Mutations in an antibody Fv against thioredoxin

The target is a thioredoxin from flowering plants: MAAGEGQVIAPNSVDEWKQLFQKGVESNKLVVVDFTASWCGPCRFIAPILAEIAKKTPHVIVAKVDVDELKVLTAYCLLYCIPLYISQPVAAEFGVEAMPTFVFLKEGKEIDRVVGARKEELQAKITQHGTVVA

The starting binder is an antibody Fv: VH: EVQLVESGGGLVQPGGSLRLSCAASGFTYPTHLAHWVRQAPGKGLEWVAGIIISWQRGYYADSVKGRFTISADTSKNTAYLQMNSLRAEDTAVYYCARGEGKDSAFFAYWGQGTLVTVSS VL: DIQMTQSPSSLSASVGDRVTITCRASQDVYNDLAWYQQKPGKAPKLLISWADRLQSGVPSRFSGSGSGTDFTLTISSLQPEDFATYYCQQDWDLLGTFGQGTKVEIK

Here is the predicted structure of the unmutated complex.
Amino acid sequence: MAAGEGQVIAPNSVDEWKQLFQKGVESNKLVVVDFTASWCGPCRFIAPILAEIAKKTPHVIVAKVDVDELKVLTAYCLLYCIPLYISQPVAAEFGVEAMPTFVFLKEGKEIDRVVGARKEELQAKITQHGTVVA
Amino acid sequence: EVQLVESGGGLVQPGGSLRLSCAASGFTYPTHLAHWVRQAPGKGLEWVAGIIISWQRGYYADSVKGRFTISADTSKNTAYLQMNSLRAEDTAVYYCARGEGKDSAFFAYWGQGTLVTVSS
Amino acid sequence: DIQMTQSPSSLSASVGDRVTITCRASQDVYNDLAWYQQKPGKAPKLLISWADRLQSGVPSRFSGSGSGTDFTLTISSLQPEDFATYYCQQDWDLLGTFGQGTKVEIK
Repeated sequence: MAAGEGQVIAPNSVDEWKQLFQKGVESNKLVVVDFTASWCGPCRFIAPILAEIAKKTPHVIVAKVDVDELKVLTAYCLLYCIPLYISQPVAAEFGVEAMPTFVFLKEGKEIDRVVGARKEELQAKITQHGTVVA
Repeated sequence: EVQLVESGGGLVQPGGSLRLSCAASGFTYPTHLAHWVRQAPGKGLEWVAGIIISWQRGYYADSVKGRFTISADTSKNTAYLQMNSLRAEDTAVYYCARGEGKDSAFFAYWGQGTLVTVSS
Repeated sequence: DIQMTQSPSSLSASVGDRVTITCRASQDVYNDLAWYQQKPGKAPKLLISWADRLQSGVPSRFSGSGSGTDFTLTISSLQPEDFATYYCQQDWDLLGTFGQGTKVEIK
């Protein structure tokens, strides 16, 4: 029905990643980002589980970001706020140190994460954070 | 044709240091990881260290953690193993190894090996 | 740490024999298992990745099976060039742990 609803969205460029991030902010939906790698065995194990969760929770934006495919220029404020730009994986901006790591975002801010291929914890946190409370 | 060429092996005294290099060429697909595997004379294979190249993040066997540092220079397509505080039990042939693409975690390609001897 | 135990440590066989080597992981490694062949004085050669995926150029008499903790390398009809030492390796945790090796010798 709606584009990308019920699927794991895989941005193919930095621009697509930024658009997805902004879409999450504007829609006020939970965004779950799977930081992954093609060579990562635990990532491969959890991928079909995440796809099934995404299918069952179409109100949650589910994305995957490959640590080897997407890099951004990150600005650092040095002394007297002179900018230093460093090209690094999108995963590094979120402080991801292991794969897979699932980062939960609301309104562009990280509210939780799951480190490792921990399917029960992943499901529980998607359920927890995907429920809107007035 | 894929080539991995190790260099930097030799004889060194206990407590000394040595830097191994592994120059890579000829890959069709991206190599996301680089590894070092060693084999002591008459013994089996022991994985020593690996690096996630895009991240420049190294991983180490417990036996070398704190003494060895793996690094990669993407502009030269070369991985390095800095070995400090060497011990007699570090004596081995050191192989560099890589895979390609989705199979980067498995060692489809190996160098010829370089001998490191740690002896008084 | 994940420990990999191969069995047997060595075996003797004749050309044409069916040879089976097993590898057991101390915890679930799913299908993140590879098999290597090594001949004296040479670098190892990857035979099988992802537990059962035969590498290009490897003869079809080699096969891998298993998942989880128990894995098997099978040579359906041993050839003279197959006398070598064989290693399993897991890569679930990125630490690349090898088994201790299985030497296949001529009977």

Numbering is sequential along each chain. Binder residues are marked VH or VL, and unmarked residues belong to thioredoxin. The structures are models, and every rise, fall or lack of change in binding is calculated rather than measured.

The site centres on Trp39, a loop residue surrounded by VH His32, VH Leu33, VH Ile52, VH Ser104 and VL Leu94. On one side, VL aromatic rings cover the helix bearing Gly41, Pro42, Arg44 and Phe45. On the other, VH meets the acidic loop residues Asp68 and Glu97. Each mutant is made from, and compared with, the best design so far, called the reference.

1. With VL W50Y in CDR-L2, the Fv is predicted to bind more weakly. The original indole lies against Gly41 and Arg44. Tyrosine offers a smaller ring, but the mutant cannot be placed reliably on the target, so the cause is unclear.

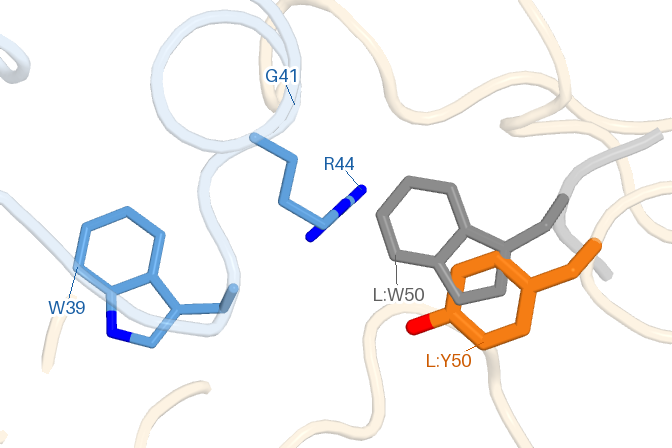
VL W50Y beside Trp39, Gly41 and Arg44, with the old side chain gray, the new one orange and target residues blue. Throughout, dashed lines are the polar contacts of just the one model drawn; the text goes by what most predictions agree on, which may be fewer bonds.

2. Pairing VH A105S with VL L94M sends computed binding sharply down. In the reference, the CDR-L3 leucine rests against Trp39 and the CDR-H3 alanine grazes it. Either mutation might disturb this nonpolar enclosure, though no dependable model of the complex emerges.

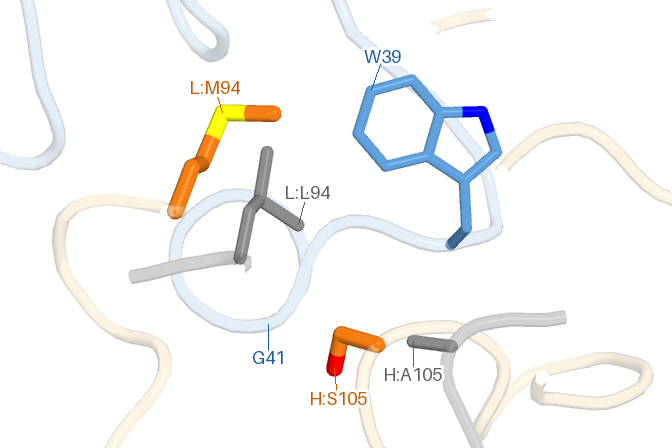
VL L94M and VH A105S near Trp39 and Gly41.

3. The mutant carrying VH R57K and VL N31K is predicted to bind more weakly. The CDR-H2 arginine touches Glu97 and hydrogen-bonds to its backbone, while the CDR-L1 asparagine has no lasting contact. The mutant's placement is uncertain, and neither lysine can be singled out.

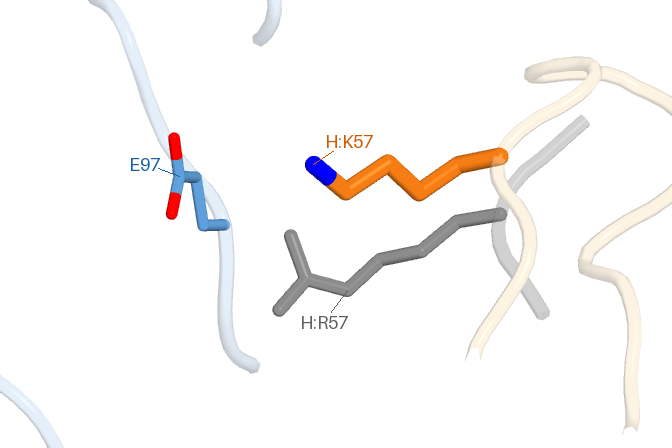
VH R57K beside Glu97.

4. VL W50Q leaves computed binding about the same. Glutamine gives up the packing on Gly41 and only brushes Arg44, which suggests that the indole's contacts contribute little. The starting design remains the reference.

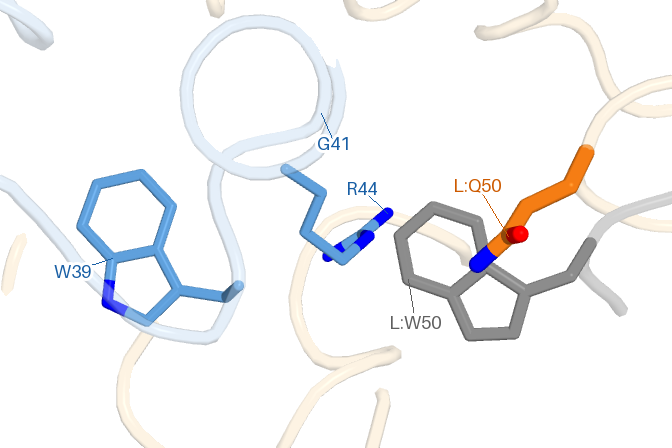
VL W50Q with Trp39, Gly41 and Arg44.

5. Computed binding goes up with VH H32Y in CDR-H1. Tyrosine keeps the packing against Trp39 and Asp68 but loses histidine's hydrogen bond to Asp68, and VH Lys102 now reaches Ser38. The larger ring may fit this surface well enough to outweigh the lost bond. This mutant becomes the reference.

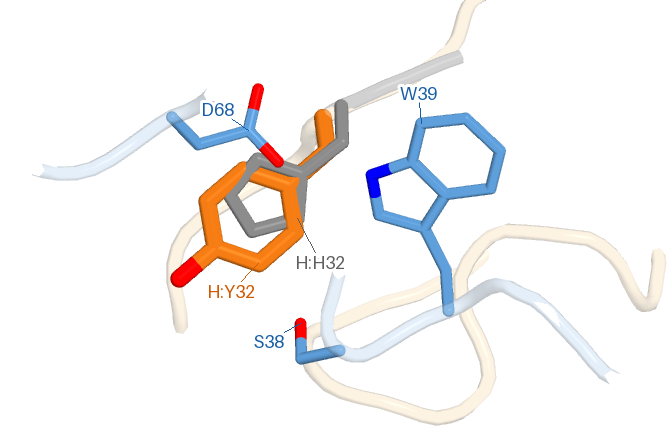
VH H32Y with Ser38, Trp39 and Asp68.

6. With VH R57K and VL W92S, the Fv is predicted to bind more tightly. Lysine preserves the salt bridge that arginine makes with Glu97 in the current reference. In CDR-L3, serine keeps tryptophan's contact with Pro42 but not Gly41. VL Tyr30 gains Pro42, while VH Lys102 leaves Ser38. Removing bulk may let VL settle against the helix, although neither mutation is tested alone. Both are carried forward.

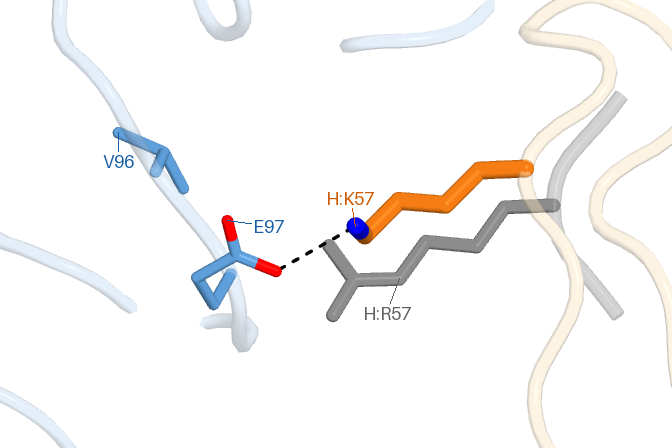
VH R57K near Val96 and Glu97.

7. Together, VH Y32N and VH S54Y lower computed binding greatly. They replace the ring that lies on Trp39 and Asp68, and the CDR-H2 serine that hydrogen-bonds to Asp68 and, through its backbone, to Lys71. Lost packing and crowding are both plausible, but the mutant's position is too uncertain to tell.

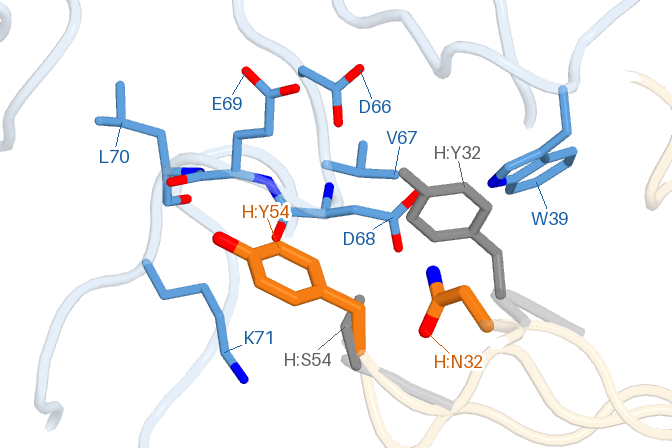
VH S54Y and VH Y32N, overlaid on the reference pose, with Trp39, Asp68 and Lys71.

8. The VH Y32P mutant is predicted to bind much more weakly. Proline still touches Trp39 but no longer Asp68, and VH Ser104 also loses Trp39. A ring large enough to span both target residues seems important, and proline may also distort the loop.

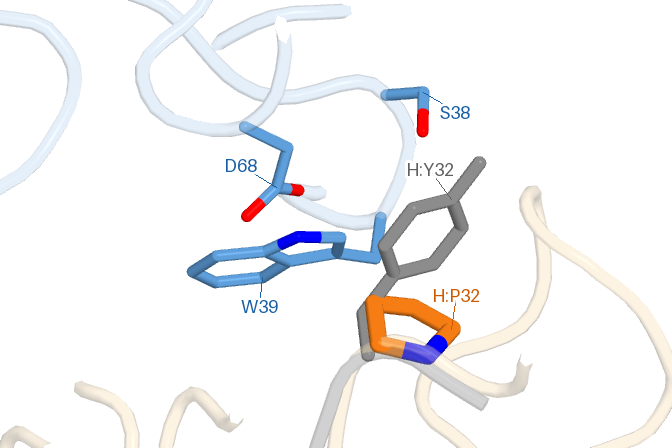
VH Y32P with Ser38, Trp39 and Asp68.

9. Computed binding goes down with VH S54V. Valine lies against Asp68 and Lys71, but serine's hydrogen bonds to both disappear. A nonpolar group probably suits this charged patch poorly, and renewed contact between VH Lys102 and Ser38 does not compensate.

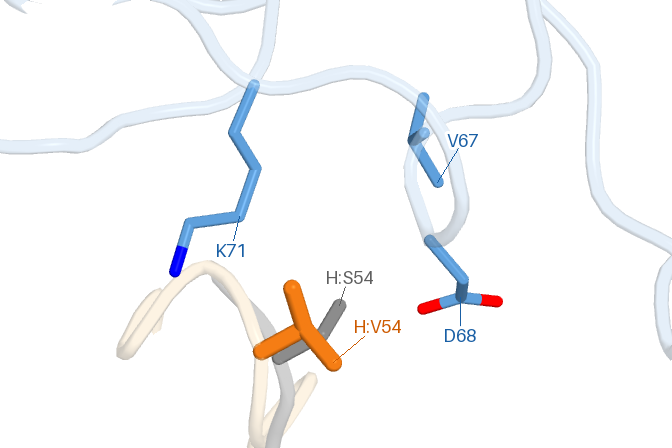
VH S54V beside Val67, Asp68 and Lys71.

10. Combining VL S92L and VL L94Y causes a large fall in computed binding. The new leucine touches Pro42, as serine does. Tyrosine retains Trp39, adds Ala98 and Met99, and hydrogen-bonds to the Met99 backbone. These contacts do not explain the loss, a reminder that a more extensive interface need not be more favorable.

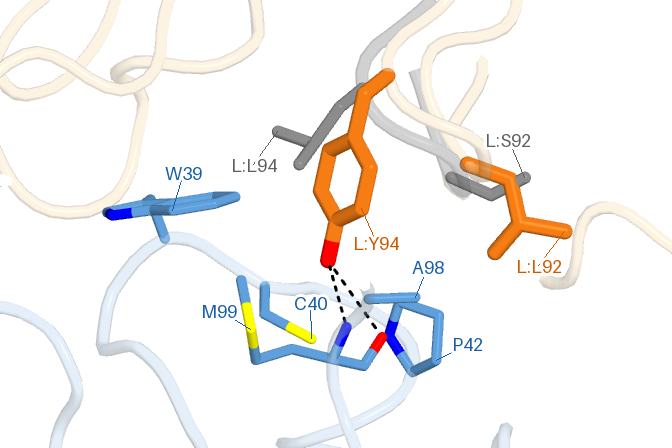
VL L94Y and VL S92L with Trp39, Pro42, Ala98 and Met99.

11. With VH Q56G in CDR-H2, the Fv is predicted to bind more tightly. Neither residue makes a persistent target contact, so the effect is presumably indirect. Glycine allows backbone angles that other residues disfavor and may relax the turn between VH Trp55 and VH Lys57. The mutation is kept.

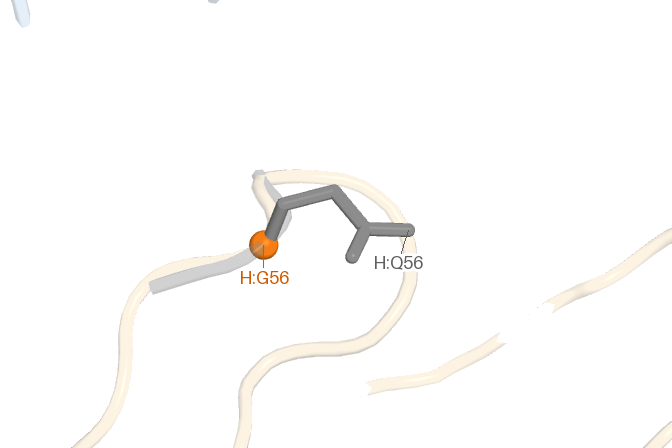
VH Q56G, with no target residue near enough to show.

12. VL D32T and VL D91S together raise computed binding. In CDR-L1, threonine meets Gly41 as aspartate does, while VL position 91 in CDR-L3 has no stable contact in either form. VL Arg53 approaches the like-charged Arg44, and VH Ser54 loses its packing on Asp68 but keeps the hydrogen bond. None of this explains the gain, though removing two carboxylates might lower the cost of shedding water at the interface. Both mutations join the reference.

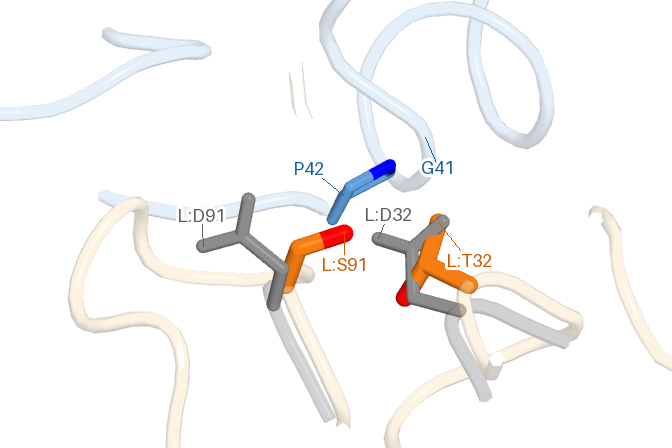
VL D32T and VL D91S near Gly41 and Pro42.

13. The VH W55T mutant is predicted to bind more weakly. This CDR-H2 tryptophan, initially against Val96, Glu97 and Met99, now covers Val67, Pro89, Ala91 and Ala92. Threonine merely skims Val67 and Pro89, so lost hydrophobic burial is a likely cause. VH Ser54 also trades its bond to Lys71 for one to the Val67 backbone, and VL Tyr30 loses a contact with Ala117.

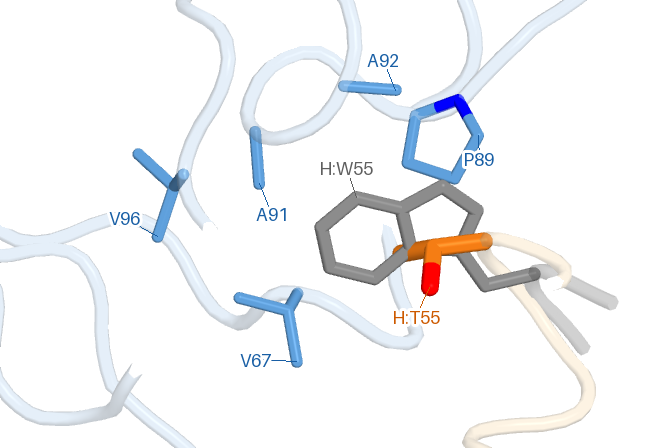
VH W55T with Val67, Pro89, Ala91 and Ala92.

14. Computed binding drops steeply with VH S104P in CDR-H3. Both serine and proline sit against Trp39, so the contacts offer no explanation. Proline restricts the backbone and removes both a hydroxyl and an amide hydrogen, which may upset the loop's shape.

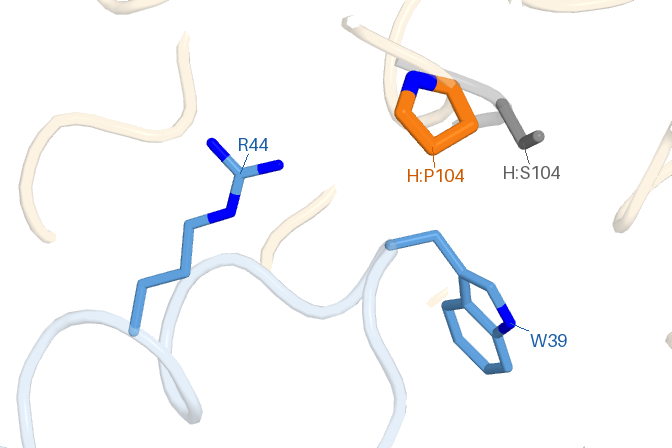
VH S104P near Trp39 and Arg44.

15. VH K102Q, also in CDR-H3, makes little difference to computed binding. Lysine only grazes Ser38 and Trp39, whereas glutamine rests on Ser38. That contact appears to be worth little, and the reference stands.

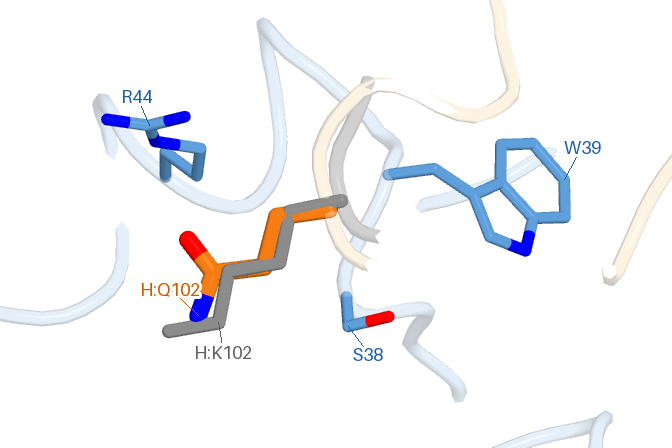
VH K102Q with Ser38, Trp39 and Arg44.

16. On the current reference, VL W50Y is predicted to bind about as tightly. Tyrosine loses Gly41 but stays against Arg44 and hydrogen-bonds to it. The VH Lys102 backbone also bonds to Arg44, and VL Thr32 reaches Pro42. The contrast with mutant 1 shows that a mutation's predicted effect depends on its background. Tryptophan is retained.

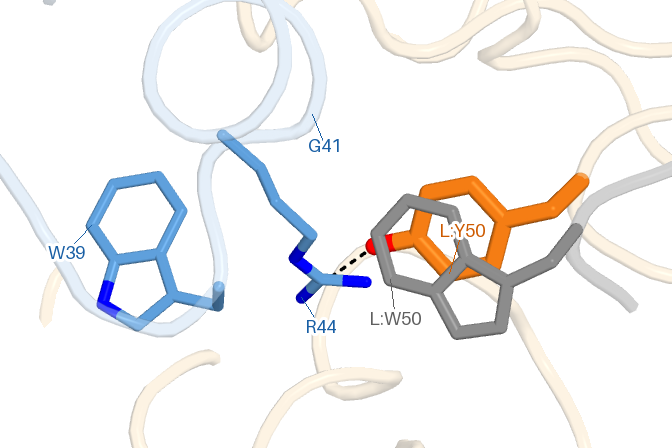
VL W50Y with Trp39, Gly41 and Arg44.

17. With VH S54T and VL T32S, computed binding is essentially unchanged. VH Thr54 keeps the backbone bond to Lys71 but lacks the bond to Asp68, and VL Ser32 exchanges packing on Gly41 for glancing contact with Gly41 and Pro42. Read beside mutant 9, this suggests that the Asp68 bond is dispensable. Neither mutation is adopted.

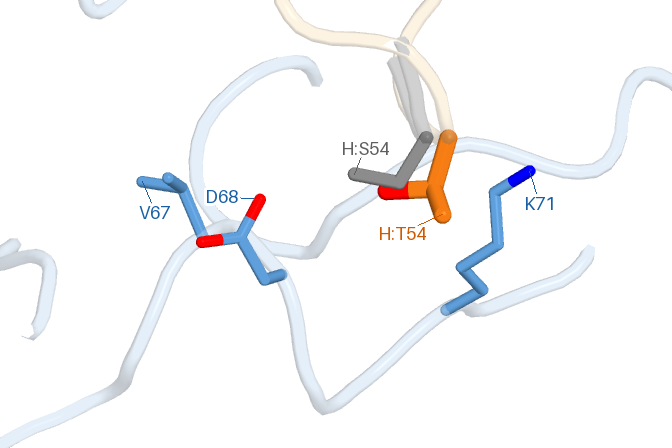
VH S54T beside Val67, Asp68 and Lys71.

The best design is mutant 12, which carries H32Y, Q56G and R57K in VH and D32T, D91S and W92S in VL. It is predicted to bind far more tightly than the starting Fv, and its interface is modelled with confidence.

Its sequence is: VH: EVQLVESGGGLVQPGGSLRLSCAASGFTYPTYLAHWVRQAPGKGLEWVAGIIISWGKGYYADSVKGRFTISADTSKNTAYLQMNSLRAEDTAVYYCARGEGKDSAFFAYWGQGTLVTVSS VL: DIQMTQSPSSLSASVGDRVTITCRASQDVYNTLAWYQQKPGKAPKLLISWADRLQSGVPSRFSGSGSGTDFTLTISSLQPEDFATYYCQQSSDLLGTFGQGTKVEIK

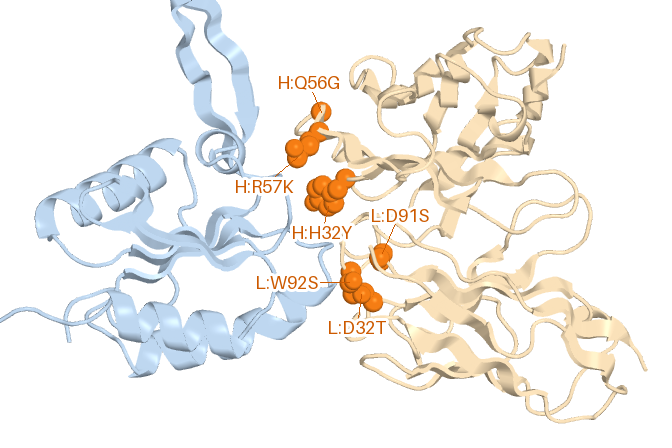
The final complex, with thioredoxin pale blue, the Fv pale orange and side chains that differ from the start as orange spheres.

Against this target, the predictions favor enclosing Trp39 with a tyrosine at VH 32, aliphatic side chains at VH 33, VH 52 and VL 94, and a serine at VH 104. In CDR-H2 they favor a small polar residue at VH 54 that keeps its backbone bond to Lys71, a large hydrophobic ring at VH 55 over Val67 and Pro89, and glycine at VH 56. Glu97 is met by a positive charge at VH 57 and by a hydrogen bond from VH Tyr59 to its backbone.

Along the helix, the favored arrangement has VL Tyr30 on Pro42 and Phe45 and small neutral residues at VL 32, 91 and 92, although the evidence for those three comes only from paired mutations. VL 50 and VH 102 tolerate some substitution. The predictions argue against proline at VH 32 or VH 104, valine at VH 54 and a small residue at VH 55, and, less certainly, against replacing VL Leu94 beside Trp39.